# Minibinder design against a RimJ/RimL family N-acetyltransferase

The target is a protein N-acetyltransferase of the RimJ/RimL family, from Pseudonocardiaceae. The site spans a pocket of nonpolar and aromatic side chains, an alanine-rich helix beside it, a loop rich in threonine and aspartate, and several strands bearing charged residues. The binder has 65 residues. All structures and binding effects described here are computed, and none has been measured.

Target sequence: MIEFRPWSEADAAWYAEQAKDEQILRWTTDSPDLTAEDVRTAIAALPGDALAWMIVDAETGEPLGNAAVDVKDGIAEPSYWVAAPARGRGVATAALREMCARSVAAGAERVEVIIHRDNAASTRVAENVGFVAVRDFEHPKLGPCVRYRWDG

Starting binder: MIDYDEDYRQAVRLRVNGKTRIVPSEYLRAGSLVPEVYDPDGKRVRLTVEEARQVFRQLREWRKR

Predicted structure:
């Protein structure tokens, strides 16, 4: 069971440490040079209505990952990562479902994700939630990606 | 054939405390909490909290277009 919790400045050191993980660096735009200070600054600057959360275990409070939704032109684009110790426990699938629900609650007309073509784990997560592939494109930093759409 | 990569090549040009700041259109940011902000020479810029608030506010306005 997962829960989304607002980021606290106290979480910044955890974020910075987890973001050094090779899988996170490979599939996301986080930097290996990211410091706890950089994260603390971003958290302190977040608008109060930001769609950005820490993923935690609902029973233990264990930090599990990072979830966020960006909305443009009525299209919500969720993104996430799961900390290395939390992988293989269904966290990504649960987080993506929750982000879809929160996107609709925030007024999004549809939900789309982008996933690197070679990221089979994330592709399976999107398919499990009910996303379907709609087009290929070249992401300027991540390389060859596929855009997926969720119609509710 | 339409090349859809143009939708994701945009960079947002902002003015922060009188300086130009470049934010790649990673509102396509795949999972990062921290915005990547650059000067016009391509060097990564670390922001104060006040500057980061200006960036988030201006990105929100850009997203409304």
């Amino acid at each position: 069971m997962i829960e989304f919790r607002p980021w606290s400045e106290a979480d910044a050191a955890w974020y910075a440490e987890q973001a050094k993980d090779e899988q996170i660096l490979r599939w996301t735009t986080d930097s290996p040079d990211l410091t706890a200070e950089d994260v603390r600054t971003a958290i302190a600057a977040l608008p109060g209505d930001a769609l950005a959360w820490m993923i935690v275990d609902a029973e233990t409070g264990e930090p599990l990952g990072n979830a966020a939704v960006d909305v443009k032109d009525g299209i919500a684009e969720p993104s996430y990562w799961v900390a290395a110790p939390a992988r293989g426990r269904g966290v990504a699938t649960a987080a993506l479902r929750e982000m879809c629900a929160r996107s609709v609650a925030a007024g999004a007309e549809r939900v789309e994700v982008i996933i690197h073509r070679d990221n089979a784990a994330s592709t399976r997560v999107a398919e499990n939630v009910g996303f379907v592939a709609v087009r290929d494109f070249e992401h300027p930093k991540l390389g060859p990606c596929v855009r997926y759409r969720w119609d509710g | 054939m339409i090349d859809y990569d143009e939708d994701y090549r945009q960079a947002v040009r902002l003015r922060v405390n009188g300086k130009t700041r470049i934010v790649p259109s990673e509102y396509l940011r795949a999972g990062s909490l921290v915005p990547e902000v650059y000067d016009p020479d391509g060097k990564r810029v670390r922001l104060t909290v006040e500057e980061a608030r200006q960036v988030f506010r201006q990105l929100r306005e850009w997203r409304k277009r």

The binder's central loop, residues 30 to 36, places L33 and V34 against nonpolar target side chains, while its second helix runs along target residues T41 to D49. Each candidate is made from the reference, the best design so far, and compared with it. Changes always refer to binder residues.

## The two helices and the central loop

L28F/F56Y likely leaves complex formation about as favorable as in the starting design. Binder L28, in the first helix, rests against target H139 and hydrogen-bonds to it through the backbone, whereas phenylalanine makes no lasting contact. In the second helix, Y56 keeps target A45, L46 and P47 but loses A42. Binder D5 gains salt bridges to target R135 and R147, which may offset these losses. Neither change is kept.

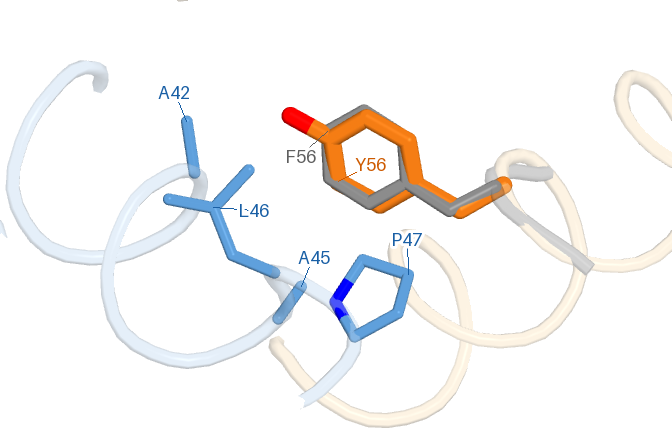
F56Y beside target A42, A45, L46 and P47, with the old side chain in gray, the new one in orange and target residues in blue. Throughout, dashed lines are the polar contacts of just the one model drawn; the discussion ignores those that don't recur across predictions.

Following V34L/R46Y, the complex is predicted to be far less stable. Binder V34 nestles among target L34, V39 and A42, but the longer leucine meets D38 and A42 instead. In the loop before the second helix, tyrosine gives up the salt bridge from R46 to target D38 and its hydrogen bond to the D33 backbone. The binder also shifts on the target. Poor fit, lost charge pairing or both could be responsible, and the pair is dropped.

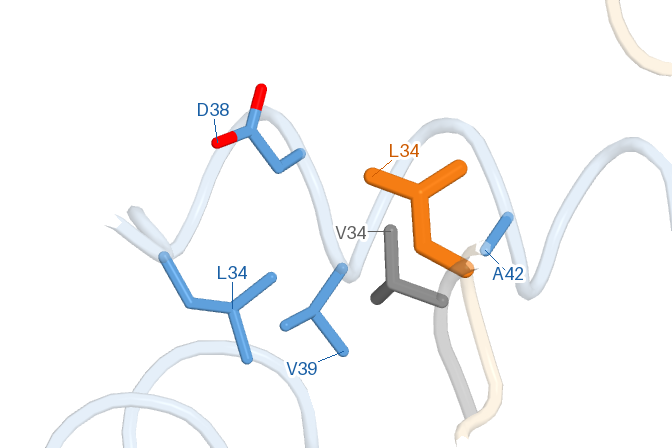
V34L with target L34, D38, V39 and A42.

Engineered into the reference, A30S tightens predicted binding. Alanine in this central-loop position bonds to target T29 only backbone to backbone. Serine also hydrogen-bonds to T29 and brings a small hydroxyl, which plausibly suits this polar stretch of the target. Binder D5 again pairs with target R135 and R147. This single change is carried forward as the new reference.

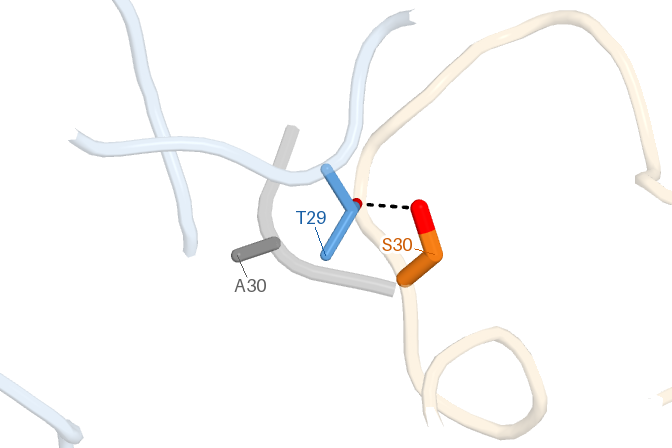
A30S next to target T29, with the old binder laid onto the new pose.

Against the target, the W62R variant is predicted to perform worse than the reference. Binder W62, late in the second helix, lies against target K72, and arginine holds no such contact. A likely reason is that an aromatic ring can shelter a lysine side chain, whereas another positive charge repels it. Binder R29 also loses hydrogen bonds to the target backbone at D70 and I75. W62 stays.

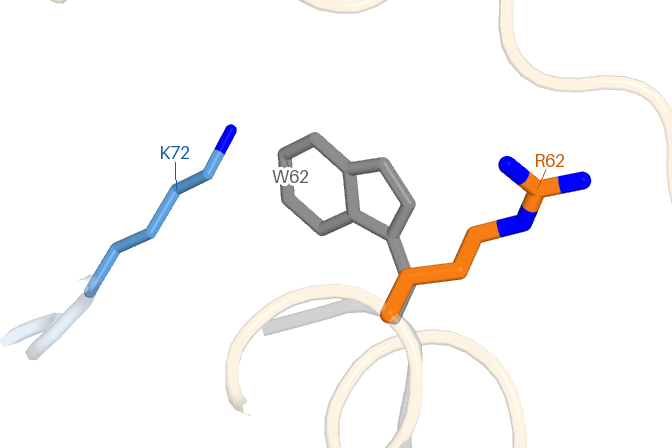
W62R near target K72.

If you make Q10E/E36P, predicted binding goes up. Position 10, in the N-terminal loop, stays off the target as either residue. In the reference, binder E36 only grazes target S31, while proline settles against T29 and may stiffen the central loop. Binder S32 gains a hydrogen bond to the T29 backbone, and binder E26 forms a salt bridge with target K141. The contacts point toward the proline, but neither change is tested alone. Both join A30S in the new reference.

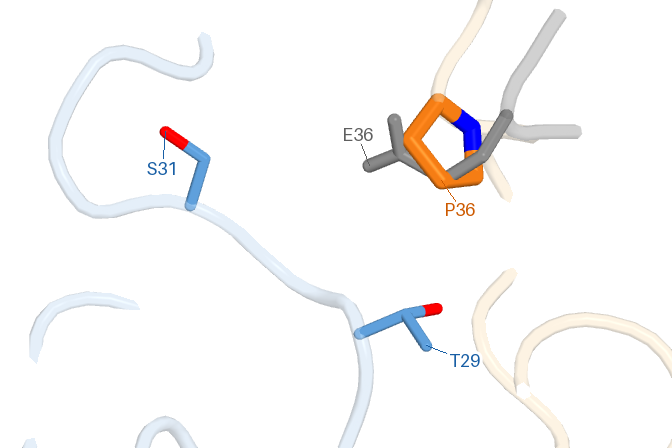
E36P with target T29 and S31.

The expectation for E26L/V34F is much weaker binding. Leucine at 26, in the first helix, lies along target H139, P140 and K141 but cannot form the salt bridge to K141. Phenylalanine at 34 keeps only target A42, losing L34 and V39, which suggests that the ring is too large for the space valine fills. The candidate is set aside.

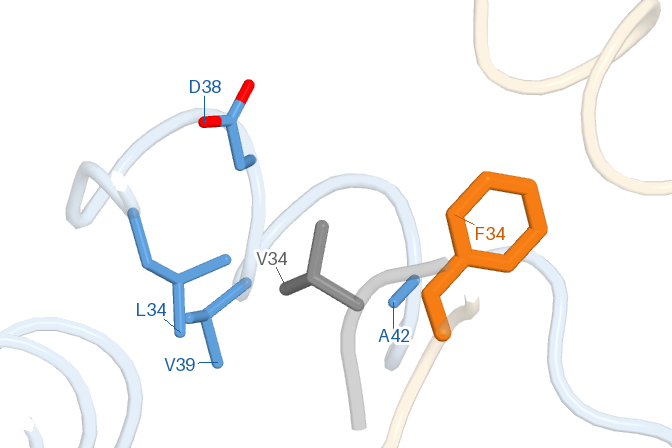
V34F with target L34, D38, V39 and A42.

## The chain ends, the second helix and the loop contacts

I2S/F56M likely leaves complex formation largely unaffected. Position 2, at the N-terminus, only brushes target R135 with either side chain. Methionine at 56 still covers target A42, A45 and L46, though no longer P47, so a flexible nonpolar chain seems able to do most of the ring's job. The reference is unchanged.

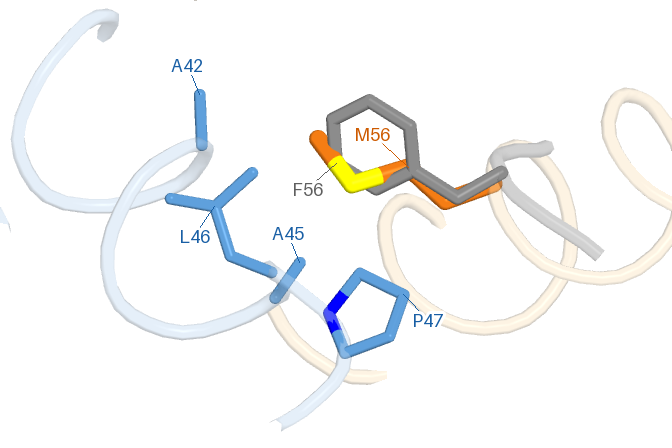
F56M with target A42, A45, L46 and P47.

Following R65Q, the modelled complex is about equally stable. The binder's C-terminal residue makes only glancing contact with target K72 before and after, so its charge appears to matter little. The change is not adopted.

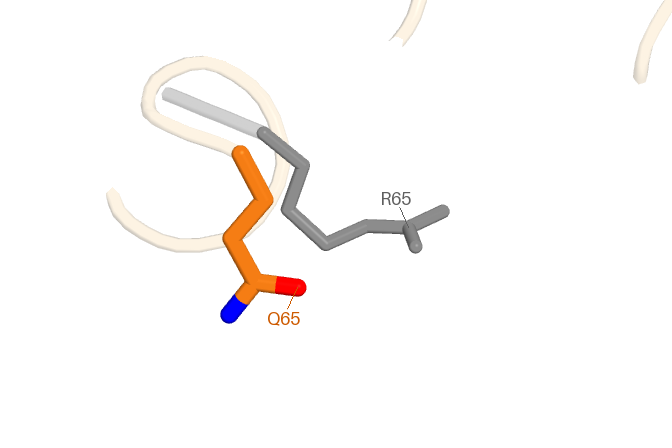
R65Q, with no target residue close enough to be drawn.

Introduced into the reference, G31E/R44Y loosens predicted binding. Binder G31 hydrogen-bonds through its backbone to target N66 and S79. Glutamate keeps those bonds and adds others to target T28 and T29, but brings a negative charge close to target D30. Loop residue R44 only skims target S31 and L34, and tyrosine there loses touch altogether. The salt bridge from binder E26 to target K141 also disappears. Repulsion and the cost of burying a charge may outweigh the added hydrogen bonds, though the two changes are not separated. Both are dropped.

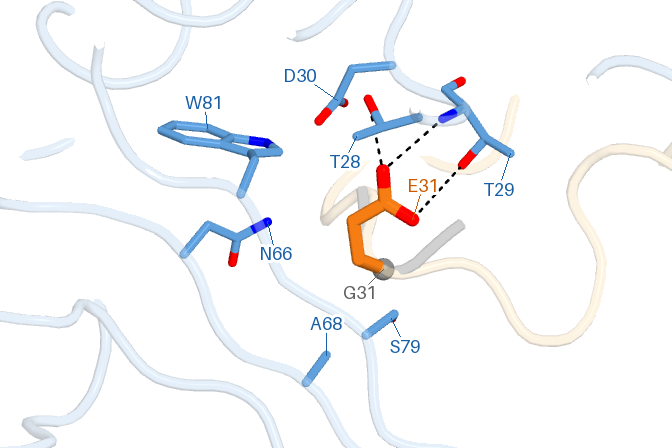
G31E among target T28, T29, D30, N66, S79 and W81.

The F56M variant on its own is predicted to perform on par with the reference. As before, methionine keeps target A42, A45 and L46 and gives up P47. This isolates the change and suggests that the patch does not require an aromatic ring. With no gain from the swap, F56 is retained.

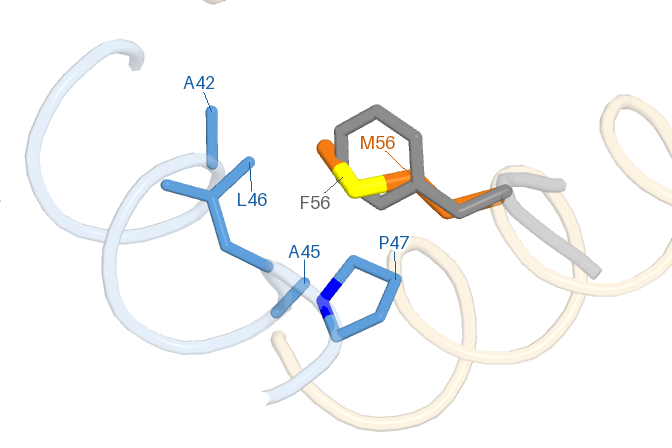
F56M alone, against target A42, A45, L46 and P47.

If you make E26M/A52L, predicted binding stays about where it is. Methionine trades the salt bridge with target K141 for contact with T28 and T29. In the second helix, leucine reaches target T41, A42 and A45 where alanine hardly makes contact, while binder F56 loses A42. Gains and losses may cancel, but the K141 salt bridge does not appear indispensable. Neither change is kept.

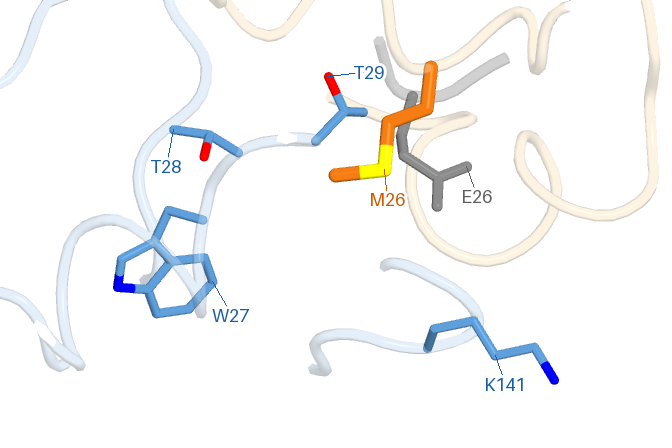
E26M with target W27, T28, T29 and K141.

## The N-terminal loop

D7P is expected to leave binding essentially unchanged. Binder D7 is only marginally in contact with target K72, and proline stays clear of the target. Neighboring binder Y8 loses target I114 and P140 at no evident cost. D7 remains.

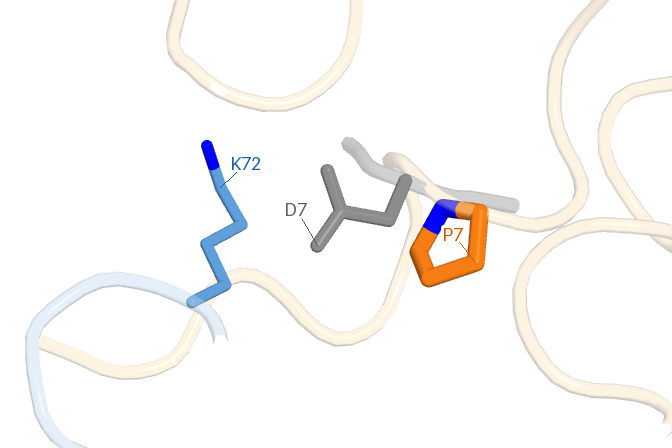
D7P near target K72.

Y8L/E10K likely makes little difference to complex formation. Binder Y8 sits against target I114, H139 and P140, and the smaller leucine keeps the latter two, while binder R9 gains contact with P140. Position 10 stays away from the target after the charge reversal, which hints that its charge is unimportant. The reference stands.

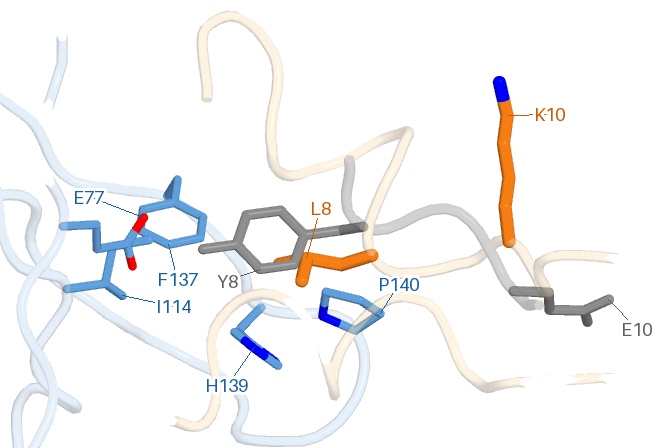
Y8L/E10K with target E77, I114, F137, H139 and P140.

Following Y8F, the complex is computed to be about as stable as before. Phenylalanine keeps target I114, H139 and P140, so the tyrosine hydroxyl seems dispensable on this largely nonpolar patch. Binder D5 regains a salt bridge to target R135, a contact that comes and goes without tracking the outcomes. The change is not carried forward.

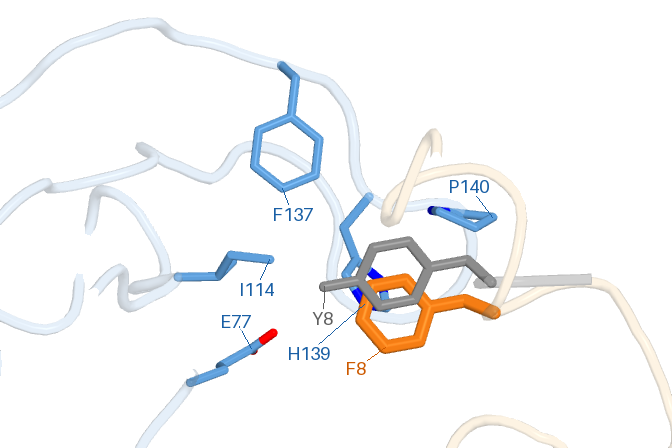
Y8F with target E77, I114, F137, H139 and P140.

## The target helix and the interface edges

Built into the reference, V34F/R44K greatly loosens predicted binding. Phenylalanine again touches target A42 but neither L34 nor V39, and a new salt bridge from binder K44 to target D33 does not rescue the design. Position 34 is never changed alone, yet each enlargement so far accompanies a large loss with a different partner change. That makes the fit of valine the likeliest common explanation. The pair is discarded.

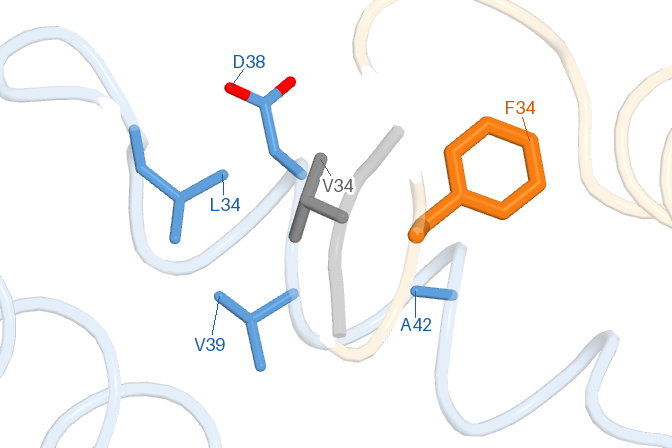
V34F, from the V34F/R44K candidate, with target L34, D38, V39 and A42.

Against the target, L47V/V49T is predicted to match the reference. Loop position 47 only grazes target T41 with either side chain. In the second helix, threonine is close to valine in shape and keeps target A44 and A45, although it loses T41. This edge seems to tolerate a small polar group. Neither change is kept.

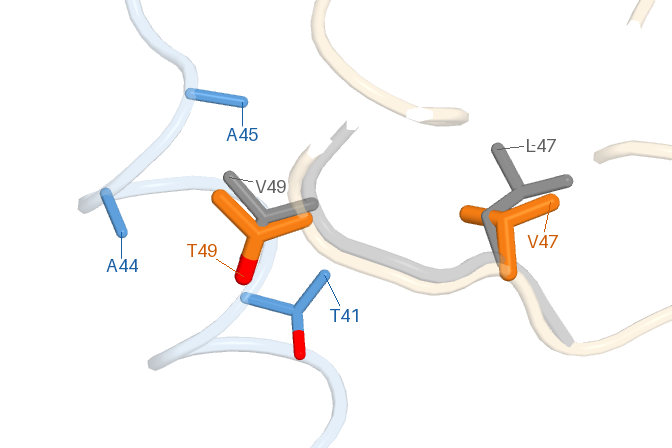
L47V/V49T with target T41, A44 and A45.

If you make R46K, predicted binding holds about steady. Lysine preserves both the close contact and the salt bridge with target D38, so either long, positive side chain appears to serve. R46 stays in the reference.

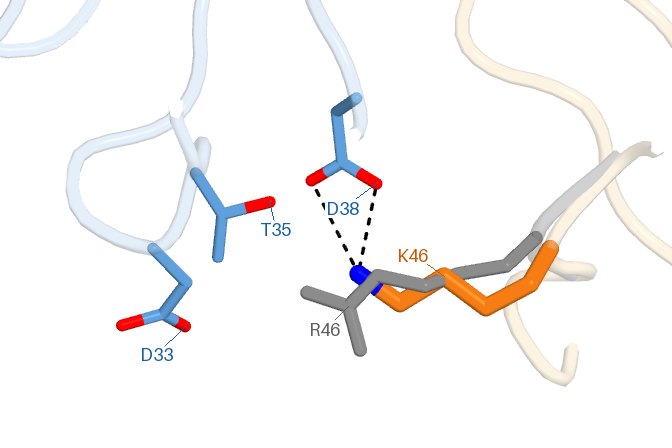
R46K with target D33, T35 and D38.

The prediction for Y8W/R63L is weaker binding. Tryptophan keeps the same target partners as tyrosine: I114, H139 and P140. Near the end of the second helix, binder R63 forms a salt bridge with target D70 and a backbone hydrogen bond to K72, despite lying near that lysine's like charge. Leucine merely rests against D70. The lost polar contacts are the more obvious cause, but the bulk of tryptophan may contribute, since binder S32 also loses its bond to target D30 and binder V34 its contact with target A42. The pair is dropped.

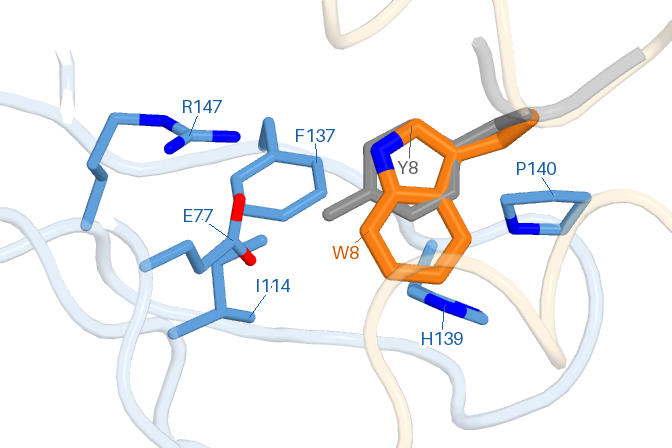
Y8W with target E77, I114, F137, H139, P140 and R147.

## The resulting design

The best design overall carries Q10E/A30S/E36P. It is predicted to bind far better than the starting design, and its interface is modelled with confidence.

Final binder: MIDYDEDYREAVRLRVNGKTRIVPSEYLRSGSLVPPVYDPDGKRVRLTVEEARQVFRQLREWRKR

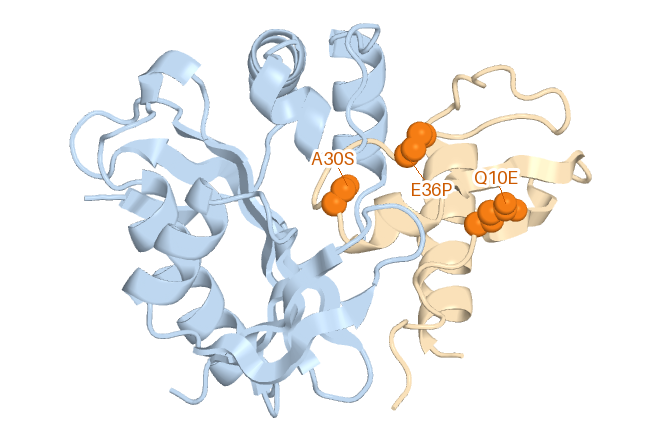
The whole final complex, with the target in pale blue, the binder in pale orange and side chains that differ from the start as orange spheres.

## What this target wants from a binder

The predictions favor a closely fitted central loop. Serine at 30 hydrogen-bonds to target T29, and proline at 36, introduced together with Q10E, rests against the same residue. Glycine at 31 bonds to target N66 and S79 without placing a charge near D30. Valine at 34 fits among target L34, V39 and A42. Binder S32 bonds to target T29 and D30, and binder L33 sits against target W7, Y15 and I43, though neither is varied here.

Around this core, the models favor a sizeable, mostly nonpolar residue at 56, where phenylalanine and methionine are comparable, and accept tyrosine, phenylalanine or leucine at 8. They support arginine or lysine at 46 for target D38, and tryptophan over arginine at 62. Arginine at 63, paired with target D70, is probably worth keeping. Positions 2, 7, 10, 47 and 65 appear tolerant of the changes tried.

Above all, the predictions argue against enlarging V34. They also caution against an acidic side chain at 31, a positive charge at 62, and removing the positive charges that face target D38 and D70.